Engineer: The target is an HTH luxR-type domain-containing protein from Cyanobacteriota: MANDRLTAVTPAERQVLAALRRGLSNKAIAAELVLSPRTVECHISHLLAKSSCRSRTQLLLWALTER

The starting binder is a nanobody: QVQLVESGGALVQPGGSLRLSCAASGFTSGLYADSWYRQAPGKEREWVAAIVRIGGITSYEDSVKGRFTISRDDARNTVYLQMNSLKPEDTAVYYCARDTLRGRSFPSYWGQGTQVTVSS

Here is the predicted structure of the unmutated complex.
């Protein structure tokens, strides 16, 4: 079964999360997913809230442990 | 107990290079990530770069990518920030941070900061 945190994550947020696991910057994520940098910032903000992470570094750790 | 100590901050000319060090002590083994942050006068503290201990994944803020390199020396329990092609806008106090995984939480630890000044 899917993790509760991952179940709440939208498909768009999953794409951003996958890119975060690879260490991509916001600009690189935006280019790869054909999104604006502001949209990527919004997705990261939502991911921070859903994961209870307080920083990009914590989100990176979370992404590597959750999938 | 646990401690992070930054060093290497200095005054340098634009275009110059500098290597910051962050020595970690008192930490137990486990999954963690080390980061550099910076805070310029009158601005919010901003994330600069991170490196995850296991796997070696690195990540950089857009304005420093290609100029700064974060790395680790496991034997010395030290994380580095190599800063090349420095610009006046890189002037800030640089902080080292460690985020550890403990259960479902990510306790954070911070150093005291080291001043980097880029000016002619």
């Amino acid at each position: 079964m899917a993790n509760d945190r991952l179940t709440a994550v939208t498909p768009a947020e999953r794409q951003v999360l996958a890119a975060l696991r690879r260490g991509l910057s916001n600009k690189a994520i935006a280019a790869e997913l054909v999104l604006s940098p502001r949209t990527v910032e919004c997705h990261i903000s939502h991911l921070l809230a859903k994961s209870s992470c307080r920083s990009r570094t914590q989100l990176l750790l979370w992404a590597l442990t959750e999938r | 107990q646990v401690q992070l100590v930054e060093s290497g901050g200095a005054l340098v000319q634009p275009g110059g290079s500098l290597r910051l060090s962050c020595a970690a002590s008192g930490f137990t083994s486990g999954l963690y990530a080390d980061s550099w942050y910076r805070q310029a006068p009158g601005k919010e503290r901003e994330w600069v770069a991170a490196i995850v201990r296991i796997g070696g994944i690195t990540s950089y803020e857009d304005s420093v990518k290609g100029r700064f390199t974060i790395s680790r020396d496991d034997a010395r329990n030290t994380v580095y920030l190599q800063m090349n092609s420095l610009k006046p806008e890189d002037t800030a106090v640089y902080y080292c941070a460690r985020d550890t995984l403990r259960g479902r939480s990510f306790p954070s630890y911070w150093g005291q900061g080291t001043q980097v000044t880029v000016s002619s």

Analyst: All structures and binding outcomes here are computational predictions, not measurements.

Engineer: Numbering sequentially along each chain, binder Ala33 in CDR1 grazes target Thr57 and Leu61. Does A33S damage the interface?

Analyst: Yes, predicted binding suffers badly, and no reliable pose emerges. The added hydroxyl may be poorly accommodated beside target Leu61.

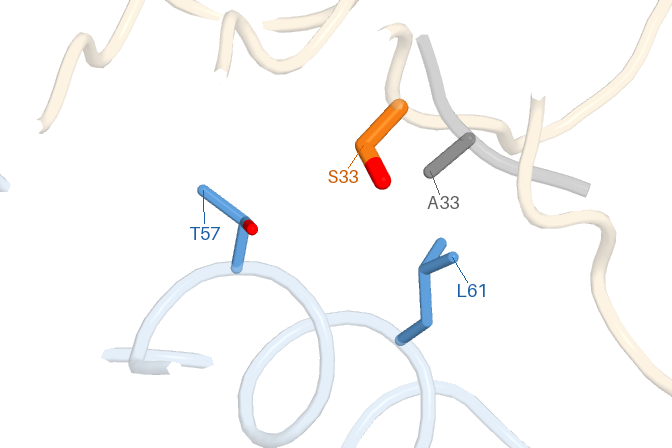
A33S beside target Thr57 and Leu61, with the old side chain gray, the new one orange and target residues blue. Here and below, any dashes link polar atoms that lie close in one sampled model; only those that persist from model to model count as bonds in the text.

Engineer: Binder Ala50 in CDR2 rests against target Thr57. What verdict would you give A50G?

Analyst: Unfavourable; expected binding falls steeply, with no dependable pose. Glycine removes the contacting methyl group and loosens the backbone, and either could matter.

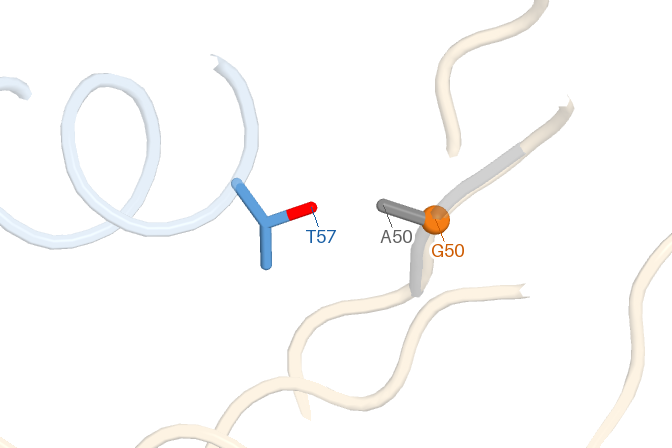
A50G laid onto the earlier design's pose, with target Thr57.

Engineer: Binder Thr58 in CDR2 only brushes target Gly23. Rate T58A for binding.

Analyst: Neutral, the predictions suggest. Alanine keeps the same faint contact, so threonine's hydroxyl probably adds little. The starting design remains the incumbent, our best so far.

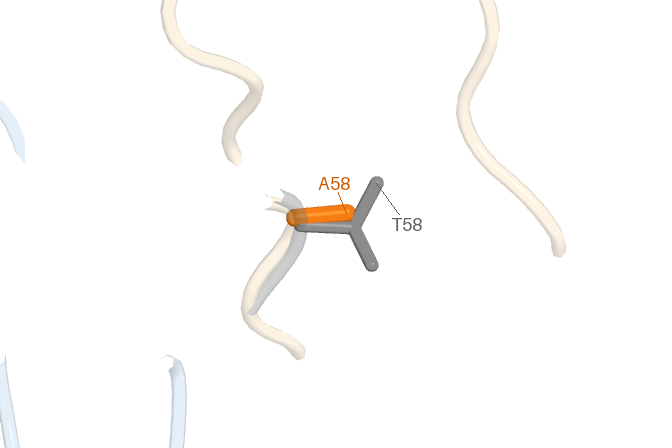
T58A, with no target residue close enough to draw.

Engineer: Binder Ser59 in CDR2 sits against target Gly23 and hydrogen-bonds to its backbone. What's the effect of S59D?

Analyst: Strongly negative for modelled binding, leaving the pose uncertain. Charged aspartate cannot donate a hydrogen bond as serine can, and is probably costly to bury here.

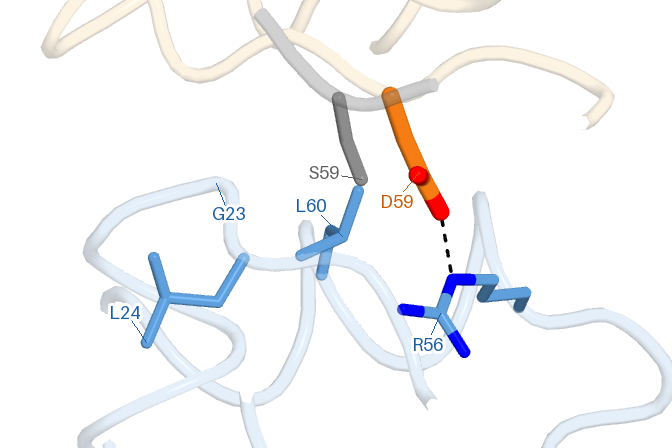
S59D among target Gly23, Leu24, Arg56 and Leu60.

Engineer: Binder Arg104 in CDR3 lies near target Arg5, another positive charge. Does R104Y make the binder stick better?

Analyst: No, predicted binding gets worse. Removing an apparent repulsion is not enough, and without a trustworthy pose the cause is unclear.

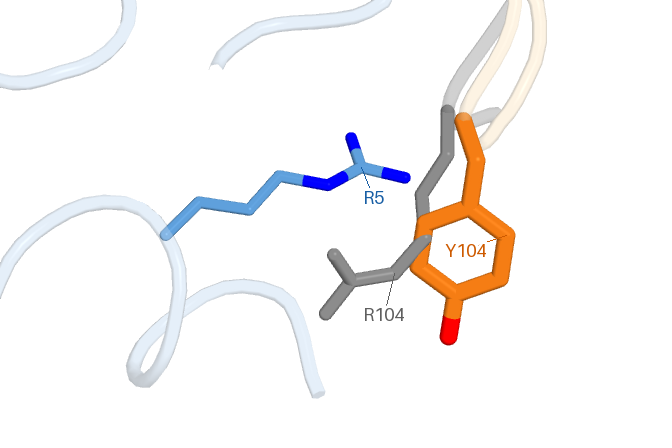
R104Y with target Arg5.

Engineer: Does R104W, replacing that same arginine near target Arg5, damage the interface?

Analyst: Yes, binding is expected to suffer, and again the binder cannot be placed reliably. Arginine's charge or flexibility may supply something both aromatic rings lack.

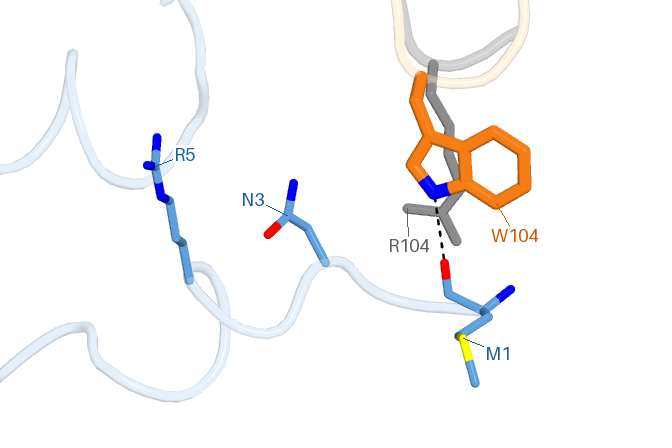
R104W with target Met1, Asn3 and Arg5.

Engineer: Binder Leu31 in CDR1 leans on target Leu61 and Thr65. What's your verdict on L31T?

Analyst: Favourable; computed binding goes up, and L31T enters the incumbent. Threonine only skims those two residues, so the contacts don't explain the gain. A smaller, more polar side chain may suit this spot.

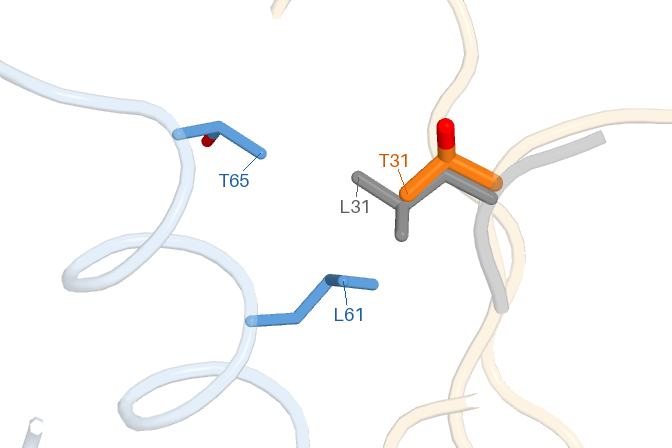
L31T beside target Leu61 and Thr65.

Engineer: In this incumbent, binder Arg104 presses against the like-charged target Arg5. How do you rate R104K?

Analyst: Most likely neutral for predicted binding, so arginine stays. Lysine makes no persistent target contact, suggesting that a flexible, positive side chain matters more than touching target Arg5.

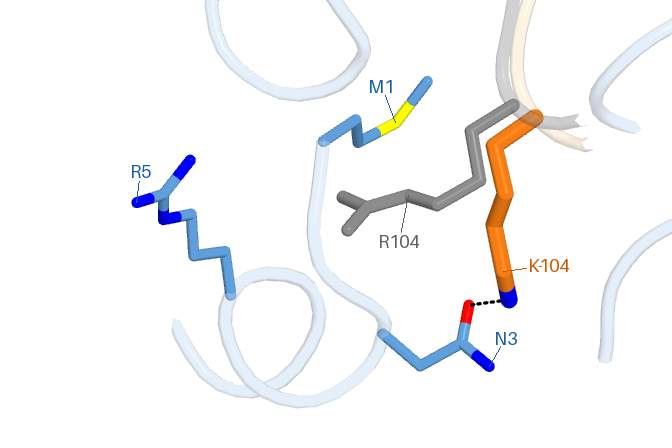
R104K with target Met1, Asn3 and Arg5.

Engineer: Binder Tyr32 in CDR1 has marginal contact with target Leu61. What's the effect of Y32R?

Analyst: Negative for modelled binding. The new arginine and binder Val52 both settle against target Leu61, but binder Ser35 loses its packing with target Thr57, and binder Asp99 loses its hydrogen bond and packing with target Gln58. Those losses plausibly outweigh the gains.

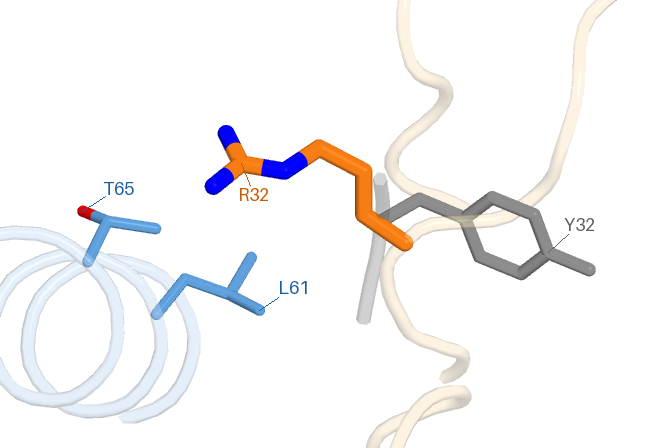
Y32R beside target Leu61 and Thr65.

Engineer: Back to binder Arg104, lying against target Arg5. With L31T in place, does R104Y improve binding?

Analyst: No, predicted binding worsens here too. Tyrosine holds no lasting target contact, but neither does the tolerated lysine, so the difference may lie in charge or the loop's conformation.

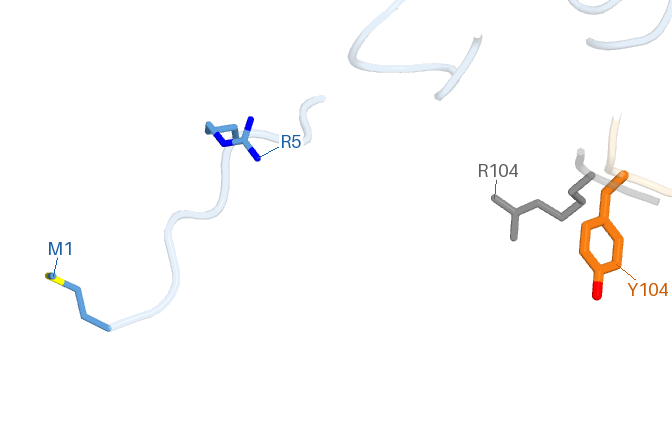
R104Y with target Met1 and Arg5.

Engineer: Binder Thr58 still grazes target Gly23. Does T58A damage this incumbent's interface?

Analyst: No, binding is expected to hold. Alanine grazes the same glycine, again suggesting a minor role for this side chain. The replacement is not carried forward.

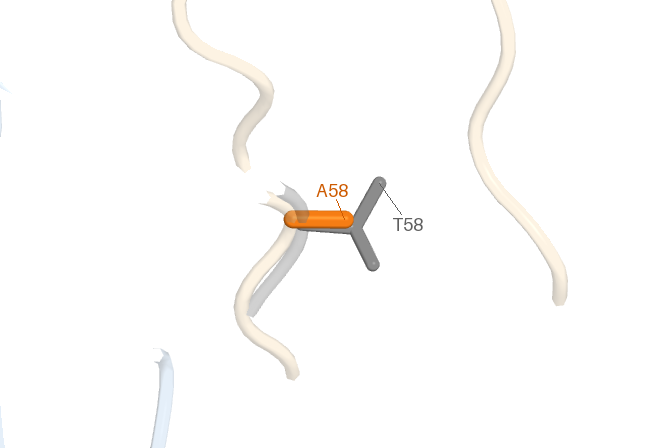
T58A, with no target residue within drawing range.

Engineer: Binder Ser59 still nestles against target Gly23, bonded to its backbone. What verdict does S59D get alongside L31T?

Analyst: Very unfavourable; computed binding drops sharply, and no convincing pose appears. The same result in both backgrounds points to a local mismatch with aspartate.

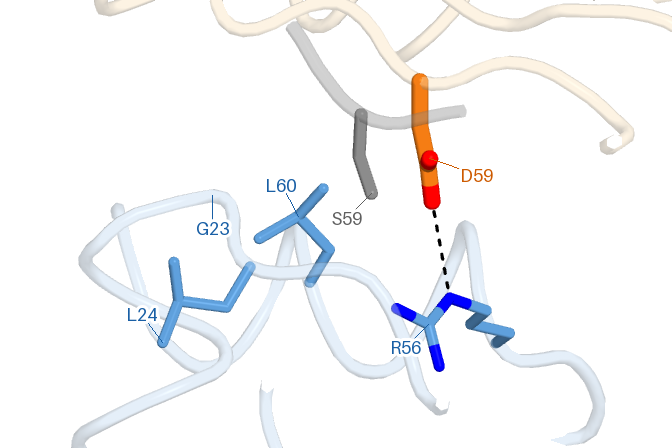
S59D with target Gly23, Leu24, Arg56 and Leu60.

Engineer: Binder Ile57 in CDR2 makes a hydrophobic contact with target Leu64. Rate I57V.

Analyst: Beneficial, by prediction, so it joins L31T in the incumbent. Valine keeps that contact with one carbon fewer. It may fit more easily, though the contacts alone don't explain the gain.

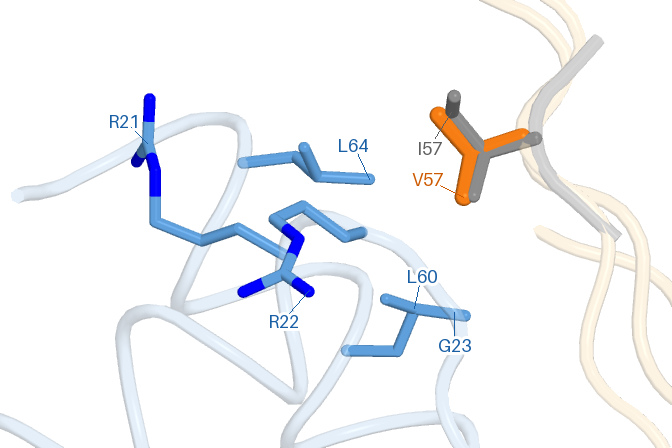
I57V with target Arg21, Arg22, Gly23, Leu60 and Leu64.

Engineer: This round returns to binder Ser59 and its hydrogen bond to the backbone of target Gly23. What's the effect of S59W?

Analyst: Strongly negative for predicted binding. Tryptophan bonds to the backbone of target Leu20 instead and lies against target Gly23, Leu60 and Leu64. Binder Tyr37 gains a hydrogen bond to target Thr57, while binder Arg104 comes near the like-charged target Arg5.

However, binder Ala50 loses its packing with target Thr57, as does binder Val52 with target Leu60. The bulky ring probably makes its own contacts by displacing more useful ones.

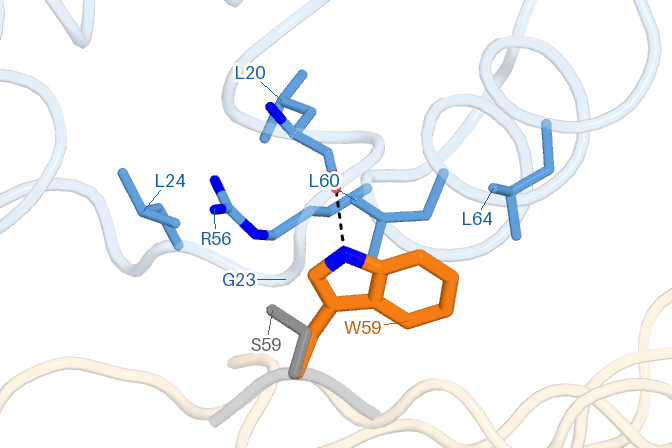
S59W among target Leu20, Gly23, Leu24, Arg56, Leu60 and Leu64.

Engineer: Binder Thr100 in CDR3 just reaches target Leu61. Does T100I make the binder stick better?

Analyst: Yes, modelled binding improves, and the incumbent takes on T100I. Isoleucine's contact with that leucine is still faint, so the reason is unclear. It might support the shape of CDR3.

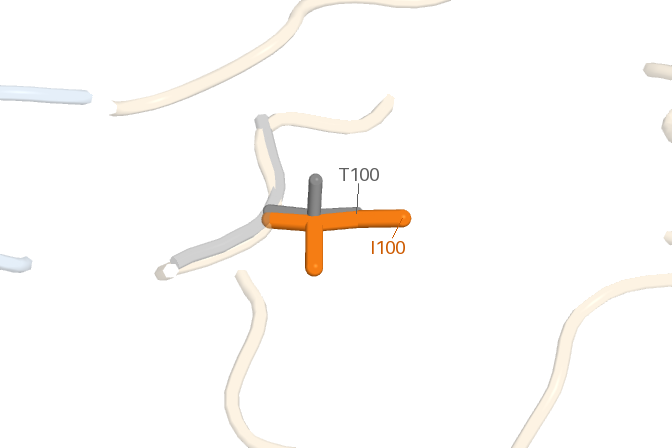
T100I, with no target residue near enough to show.

Engineer: Binder Thr58 remains in light contact with target Gly23. Does T58I damage the interface?

Analyst: No, predicted binding holds, and the incumbent is unchanged. Isoleucine brushes the glycine as threonine and alanine do, so this side chain probably contributes little to the interface.

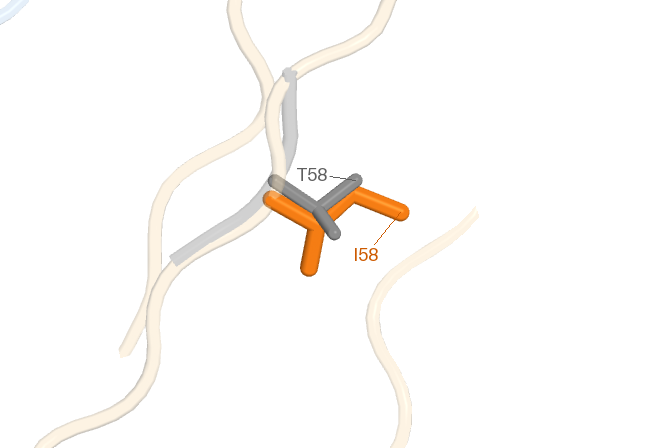
T58I, with no target residue close enough to appear.

Engineer: Which design comes out best overall?

Analyst: The one carrying L31T/I57V/T100I, predicted with a confident interface and far better binding than the start: QVQLVESGGALVQPGGSLRLSCAASGFTSGTYADSWYRQAPGKEREWVAAIVRIGGVTSYEDSVKGRFTISRDDARNTVYLQMNSLKPEDTAVYYCARDILRGRSFPSYWGQGTQVTVSS

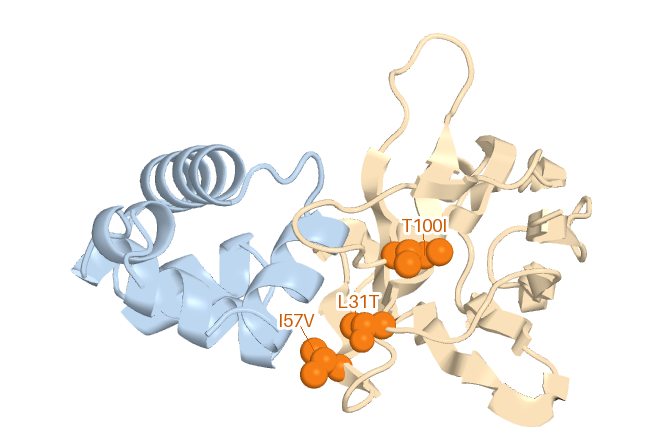
The final complex, with the target pale blue, the binder pale orange and side chains that differ from the start as orange spheres.

Engineer: What does this target want from a binder?

Analyst: The predictions favor hydrogen bonds and close packing around target Thr57 and Gln58. Binder Ser35 and framework Trp47 bond to that threonine, with binder Ala50 against it, while binder Asp99 and Ser108 bond to the glutamine.

Along the same helix they favor nonpolar partners: binder Val52 on target Leu60 and Leu64, binder Val57 on target Leu64, binder Leu101 on target Thr65, and binder Phe106 against target Cys53, Gln58, Leu61 and Trp62. Nearby, binder Ser59 bonds to the backbone of target Gly23, and binder Asp62 to target Ser25 and the backbone of target Lys27. Many of these binder positions are never varied, so their importance is inferred from the structure.

In the binder, the replacements favor threonine at 31, valine at 57 and isoleucine at 100, none of which adds a direct contact of its own. The predictions also favor keeping alanine at 33 and 50, serine at 59, tyrosine at 32 and arginine or lysine at 104, while 58 tolerates each residue tried. They argue against serine at 33, glycine at 50, aspartate or tryptophan at 59, arginine at 32 and tyrosine or tryptophan at 104, and against gaining contacts at the expense of the existing fit around target Thr57 and Gln58.